# Substitutions in a nanobody against a head-tail adaptor protein

The starting design was a 118-residue nanobody modelled on a head-tail adaptor protein.

Target: MSFWSTDFMNDRRKQWLNALVKFQYLVNGTWYDATINTKRVIGNKVEIIVSFPRTSSGSQTIKAVRIIDVTGKQAGYQATEIVRAANQGVLTKFEFPIYEKEDET

Starting nanobody: QVKLEESGGGLVQAGGSLRLSCAASGSISGIYEMGWFRQAPGKEREFVADIWWADGNTYYADSVKGRFTIYRDNYKNTVYLQMNSLKPEDTAVYYCNANDLYSDGAYWGQGTQVTVSS

The two are predicted to dock like this:
Amino acid sequence: MSFWSTDFMNDRRKQWLNALVKFQYLVNGTWYDATINTKRVIGNKVEIIVSFPRTSSGSQTIKAVRIIDVTGKQAGYQATEIVRAANQGVLTKFEFPIYEKEDET
Amino acid sequence: QVKLEESGGGLVQAGGSLRLSCAASGSISGIYEMGWFRQAPGKEREFVADIWWADGNTYYADSVKGRFTIYRDNYKNTVYLQMNSLKPEDTAVYYCNANDLYSDGAYWGQGTQVTVSS
Repeated sequence: MSFWSTDFMNDRRKQWLNALVKFQYLVNGTWYDATINTKRVIGNKVEIIVSFPRTSSGSQTIKAVRIIDVTGKQAGYQATEIVRAANQGVLTKFEFPIYEKEDET
Repeated sequence: QVKLEESGGGLVQAGGSLRLSCAASGSISGIYEMGWFRQAPGKEREFVADIWWADGNTYYADSVKGRFTIYRDNYKNTVYLQMNSLKPEDTAVYYCNANDLYSDGAYWGQGTQVTVSS
């Protein structure tokens, strides 16, 4: 049984998503803006799907992704190794469970 | 389940212009990128241009920059490649491609031949 109501928790999940305003990816030492395709609440998770516009006519490697919040600060970061072949699109899905963890004695 | 249909290829003299069209049909709601590639005989397929669906951002290969323009119809799922100042080096089969949120790979058209005579 949860202390917090479902409505309250879903509003916090929406608030979490609304605080995340810019998604970026790193190629050859330069950060580029990703396209936000989806931001939504699904069950106890927040889901974000982003796609990465082309920055080269050839193959490229995405070395990191990051999330910037409403205050302009880096809220999240992940090192990665996504190789884009010249003829491929690239997208990434983020899913984060946000829930009340109870530990009653 | 995206289908791509190219048109507009043909024979043109150097310095001339052509406009290629690529119409997308089927399950098109997830498309986030459409673009053009080309392949000359005996060569690898190479990138020409693409357009990002959400914001209309475009990218061009250096060999076509300033001569080719990619754009889309605001009311159709159709992408165009306006090719100006054509050179014999532009002779190739031109392929439309699309990427969407729900499939593991790109969708490709059958290709349309562009031939530029000197």

Numbering is sequential along each chain, with no antibody scheme applied. All structures and binding outcomes were computed, and none was measured.

The nanobody's E33 and D50 formed salt bridges with target R54, while its F47 and Y59 lay along the target's R54–S57 loop. Binder W52 covered target T35 and S51–P53, and binder Y32 rested on target S51 and L91. The binder's F37 and W108 met target N87, and its L101 touched target N37.

Each design was compared with the reference, meaning the best design up to that point.

## L101F

With L101F, the target was predicted to be held more weakly. The CDR3 leucine had rested against target N37, and a rigid ring may fit that spot poorly. The variant gave no reliable pose to confirm this.

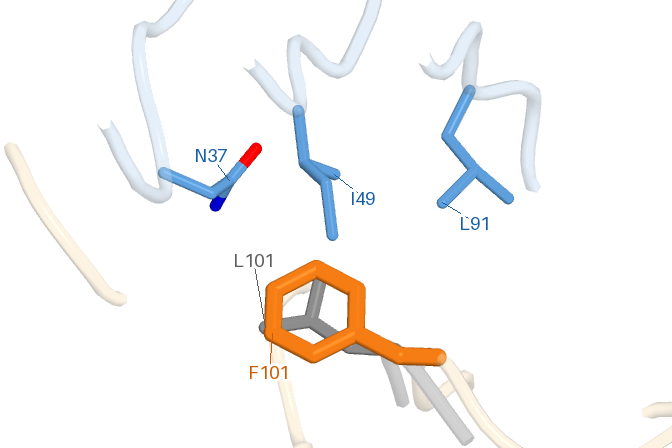
L101F near target N37, I49 and L91, with the old side chain gray, the new one orange and target residues blue. Throughout, dashed lines are the polar contacts of just the one model drawn; the discussion ignores those that don't recur across predictions.

## D50R, Y59N and L101E

Once D50R, Y59N and L101E were made, the modelled grip was far looser, with no dependable pose. Arginine put a positive charge where an aspartate had paired with target R54, which could be repulsive. The ring along the target loop and the leucine at target N37 went too, so the blame cannot be assigned.

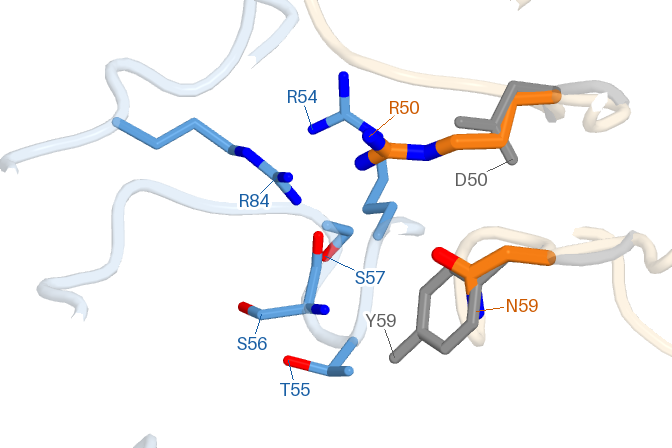
D50R and Y59N laid onto the earlier pose, with target R54–S57 and R84.

## D50N

The predicted consequence of D50N was greatly weakened binding, and the complex could not be placed with confidence. Asparagine keeps roughly the shape of aspartate without its charge, which suggests that the salt bridge to target R54 mattered.

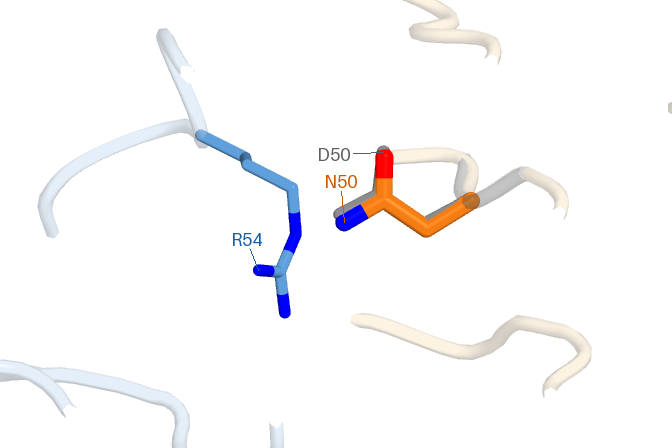
D50N laid onto the earlier pose beside target R54.

## W52Q, W53L and A106Q

Given W52Q, W53L and A106Q, the design was expected to surpass the reference by a wide margin, and all three were carried forward. Q52 gave up tryptophan's hydrogen bond to target T35 and its contact with F52, but still touched T35 and P53 and now hydrogen-bonded to S51. Q106 bonded to the backbone of target N87, which alanine had only grazed. Position 53 made no lasting contact in either form.

Nearby, binder D55 gained a hydrogen bond to target T35 and binder N57 met target P53, while Y59 lost target S57. Better polar pairing may explain the gain, but no substitution was isolated.

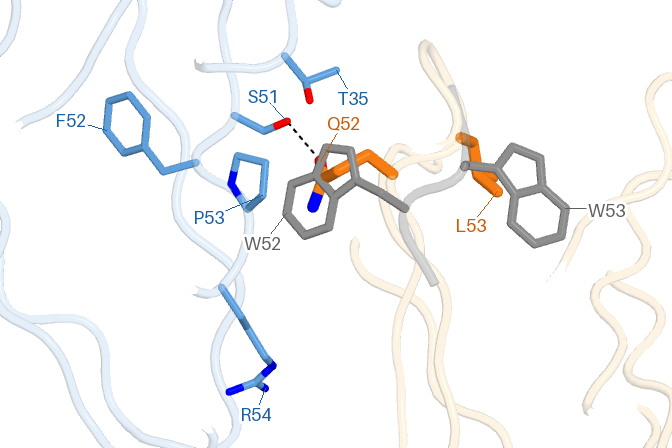
W52Q and W53L with target T35 and S51–R54.

## D55L

With D55L, the predicted hold was much weaker, and no trustworthy pose emerged. Leucine cannot accept a hydrogen bond, so losing the aspartate's bond to target T35 was a plausible cause.

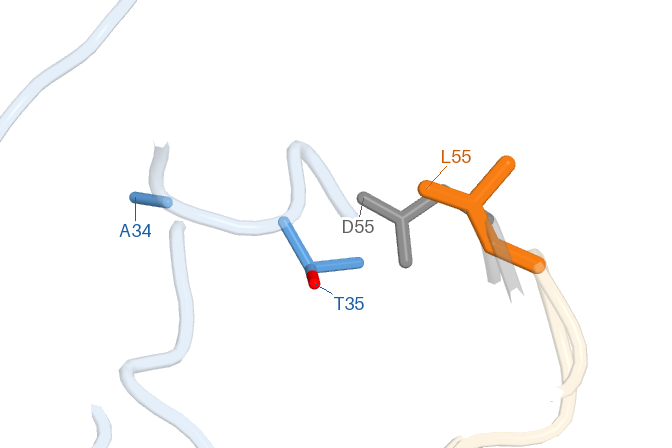
D55L beside target A34 and T35.

## Q52I

Q52I left the binder with a far looser computed grip and an uncertain placement. Glutamine had lain against target T35 and P53 while bonding to S51. Isoleucine is branched near the backbone and, unlike glutamine or tryptophan, has no side-chain hydrogen-bond donor, and either feature could have hurt.

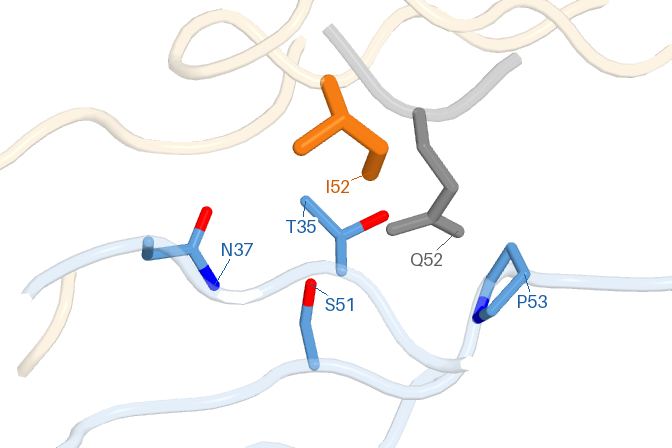
Q52I among target T35, N37, S51 and P53.

## D100T

For D100T, the prediction was sharply weakened binding, without a settled pose. The aspartate had only brushed target L91, so contacts do not explain the result. It may have helped to shape CDR3.

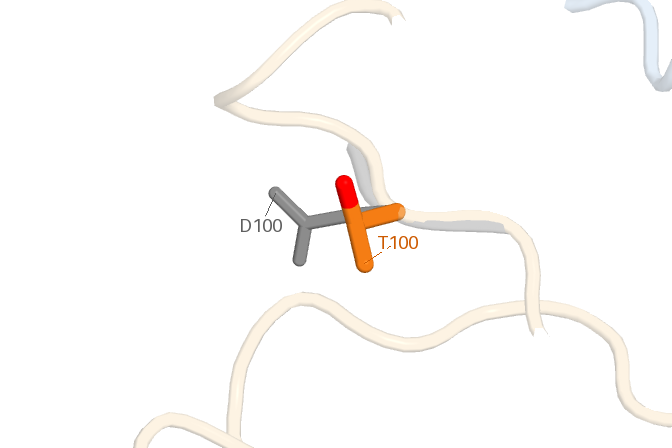
D100T laid onto the earlier pose, with no target residue close enough to draw.

## L101M

Given L101M, the design was expected to outperform the reference, and it took over that role. Methionine kept the contact with target N37 and also reached I49. Binder Y32 picked up target G89, and binder A54 met target N37. A flexible, unbranched chain probably suited this surface better than leucine or phenylalanine.

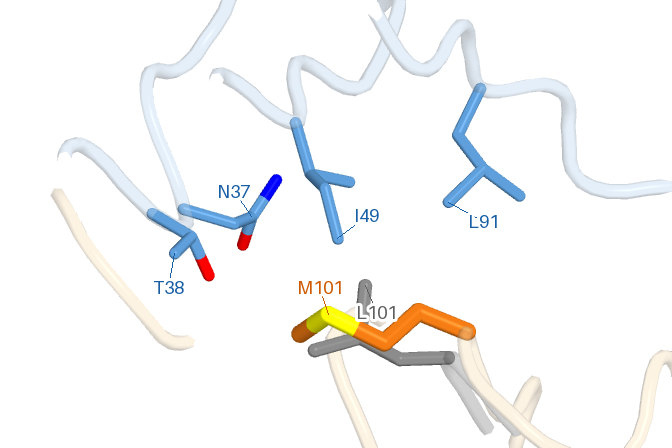
L101M with target N37, T38, I49 and L91.

## E33T

With E33T, the target was predicted to be held far more weakly, and the pose was unresolved. In the reference, this CDR1 glutamate paired with target R84, having started out paired with R54. Short, neutral threonine could presumably replace neither salt bridge.

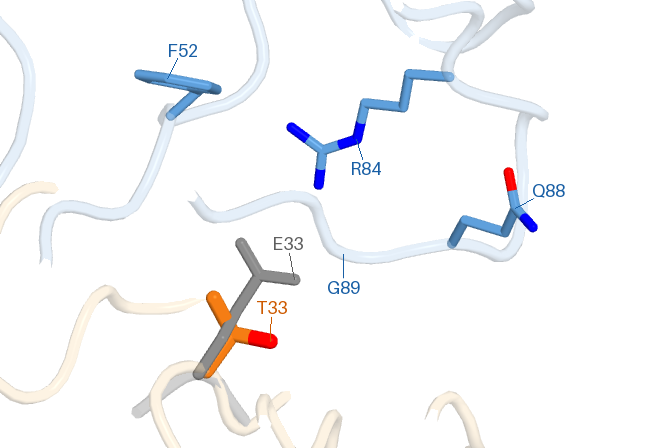
E33T laid onto the earlier pose, with target F52, R84, Q88 and G89.

## D55Q, Y59T and Y102E

Once D55Q, Y59T and Y102E were made, the modelled grip loosened greatly. Q55 still touched target T35 but lost the hydrogen bond. T59 contacted target R54 and bonded to its backbone, without tyrosine's reach to T55 and S56. E102 lost tyrosine's faint contact with target R40 and I49.

Binder N57 traded target P53 for a hydrogen bond to T35, and binder D50 lost a salt bridge that the reference had with target R84. The losses apparently outweighed the new bonds, though no single substitution can be blamed.

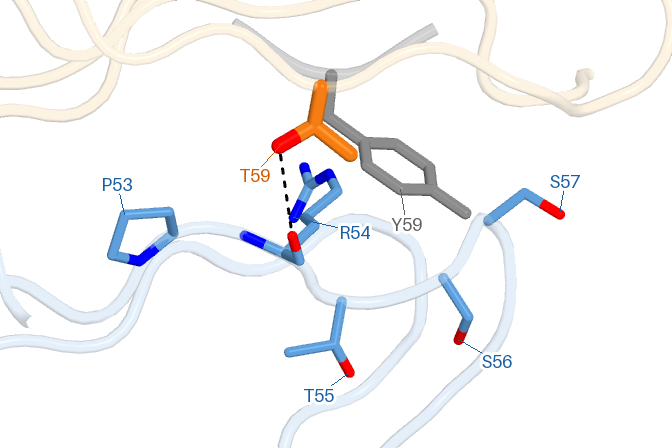
Y59T along target P53–S57.

## N57Y

The predicted consequence of N57Y was essentially preserved binding, and the reference stayed. Tyrosine leaned on target P53 just as asparagine had, so the larger ring seemed to add nothing useful.

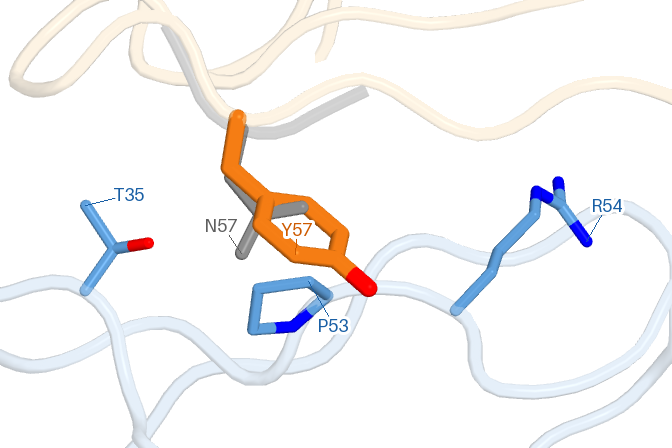
N57Y near target T35, P53 and R54.

## Y32F

Given Y32F, the design was expected to roughly equal the reference, which was kept. Phenylalanine lost the hydrogen bond to the backbone of target V90 but packed against that residue, along with S51, G89 and L91. The ring therefore appeared to matter more than the hydroxyl.

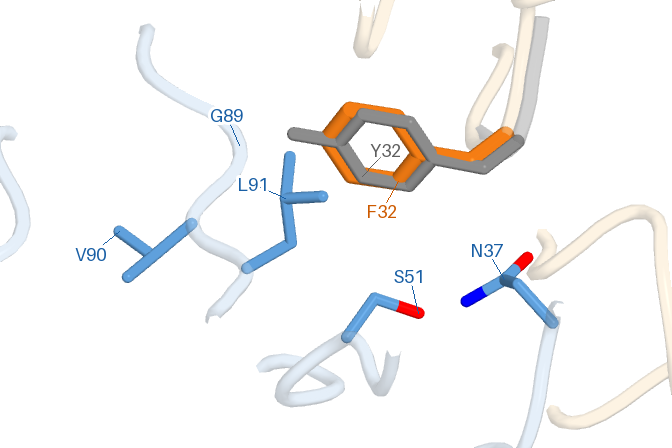
Y32F with target N37, S51 and G89–L91.

## D50W

With D50W, the computed hold was much weaker, and no convincing pose was found. The aspartate had been bridging target R54 and R84. Tryptophan removed the charge and probably crowded the site as well.

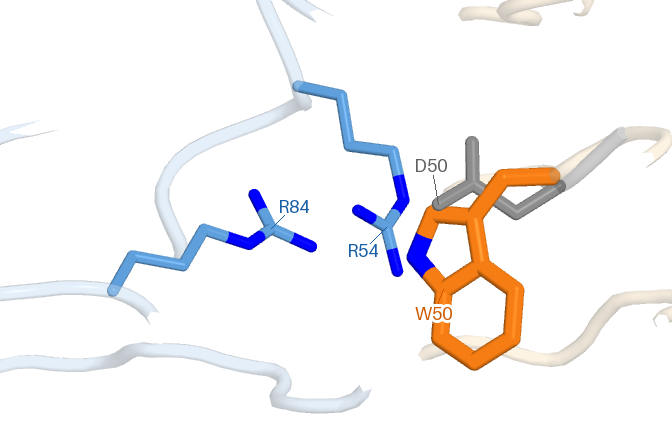
D50W laid onto the earlier pose, with target R54 and R84.

## N57K

Once N57K was made, the binder was predicted to grip more tightly, and this design became the reference. Lysine lost the contact with target P53 and found no steady partner, so its own contacts do not explain the gain.

Elsewhere, binder E33 switched its salt bridge from target R84 to R54, and both E33 and binder F37 packed against R54. Binder Y32 lost target G89 and its bond to V90. The benefit may have come indirectly, through a closer fit around that arginine.

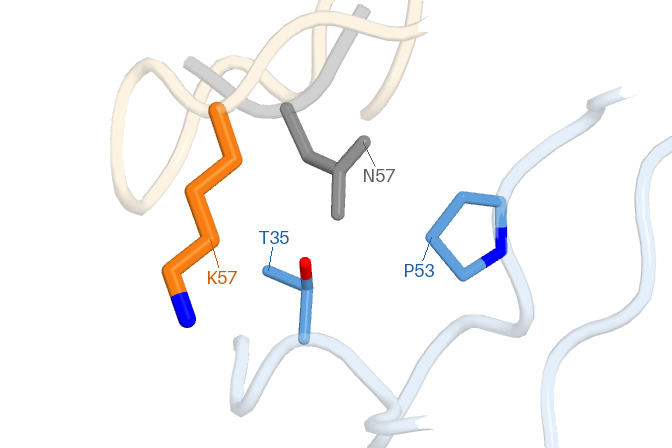
N57K near target T35 and P53.

## D50T

The predicted consequence of D50T was weakened binding. Threonine hardly reached target R54, and binder E33 and F37 lost their contacts with it too. Binder K57 now touched target D33 and P53, and Y32 regained its bond to target V90, but these did not compensate. The drop was smaller than with other replacements of D50, yet again pointed to a need for negative charge.

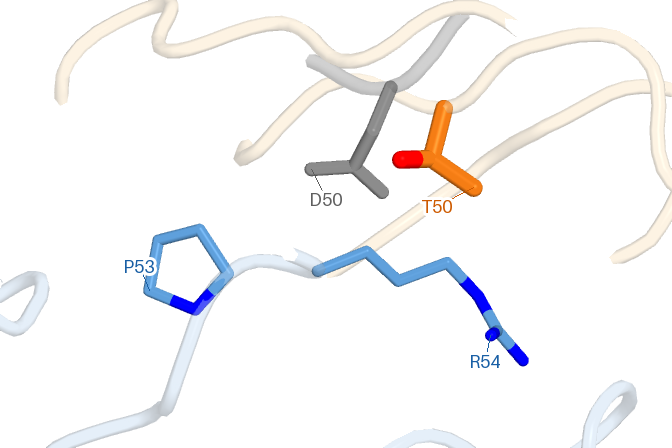
D50T beside target P53 and R54.

## Y59E

Given Y59E, the design was expected to fall far short of the reference, and its pose was unreliable. Tyrosine had covered target P53 and T55. Glutamate probably could not replace that broad surface, which fits the poor predictions for the combinations containing Y59N or Y59T.

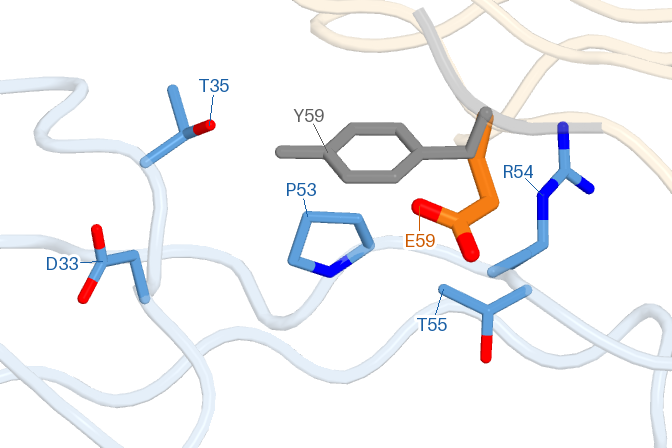
Y59E laid onto the earlier pose, with target D33, T35 and P53–T55.

## The final design

The best design overall carried W52Q, W53L, N57K, L101M and A106Q. It was predicted to bind far better than the start, with a confidently modelled interface.

Final nanobody: QVKLEESGGGLVQAGGSLRLSCAASGSISGIYEMGWFRQAPGKEREFVADIQLADGKTYYADSVKGRFTIYRDNYKNTVYLQMNSLKPEDTAVYYCNANDMYSDGQYWGQGTQVTVSS

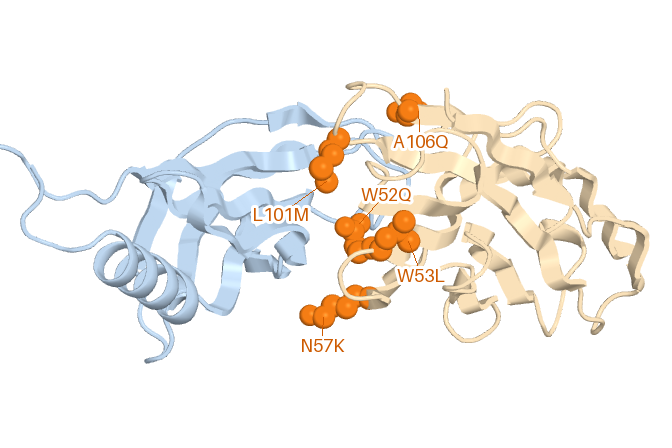
The final complex, with the target pale blue, the binder pale orange and the changed side chains as orange spheres.

## What this target wants

The predictions favored acids at binder positions 33 and 50, facing target R54, with the framework rings F37 and F47 packed against the same arginine. They also favored hydrogen-bonding side chains on the neighboring strands: binder Q52 toward target S51, and binder D55 toward target T35. Binder Q106 bonded to target N87, although it was never tested alone.

Aromatic side chains suited binder position 59, over target P53 and T55, and position 32, over target S51 and L91, where the hydroxyl was optional. Methionine was preferred at binder position 101 and lysine at 57, though neither showed a steady contact in the final model.

The changes to avoid, on these predictions, were removing either acid at 33 or 50, putting branched hydrophobic residues at 52 or 55, placing phenylalanine at 101, and giving up the ring at 59. Binder D100 was also worth keeping, despite making so little contact with the target.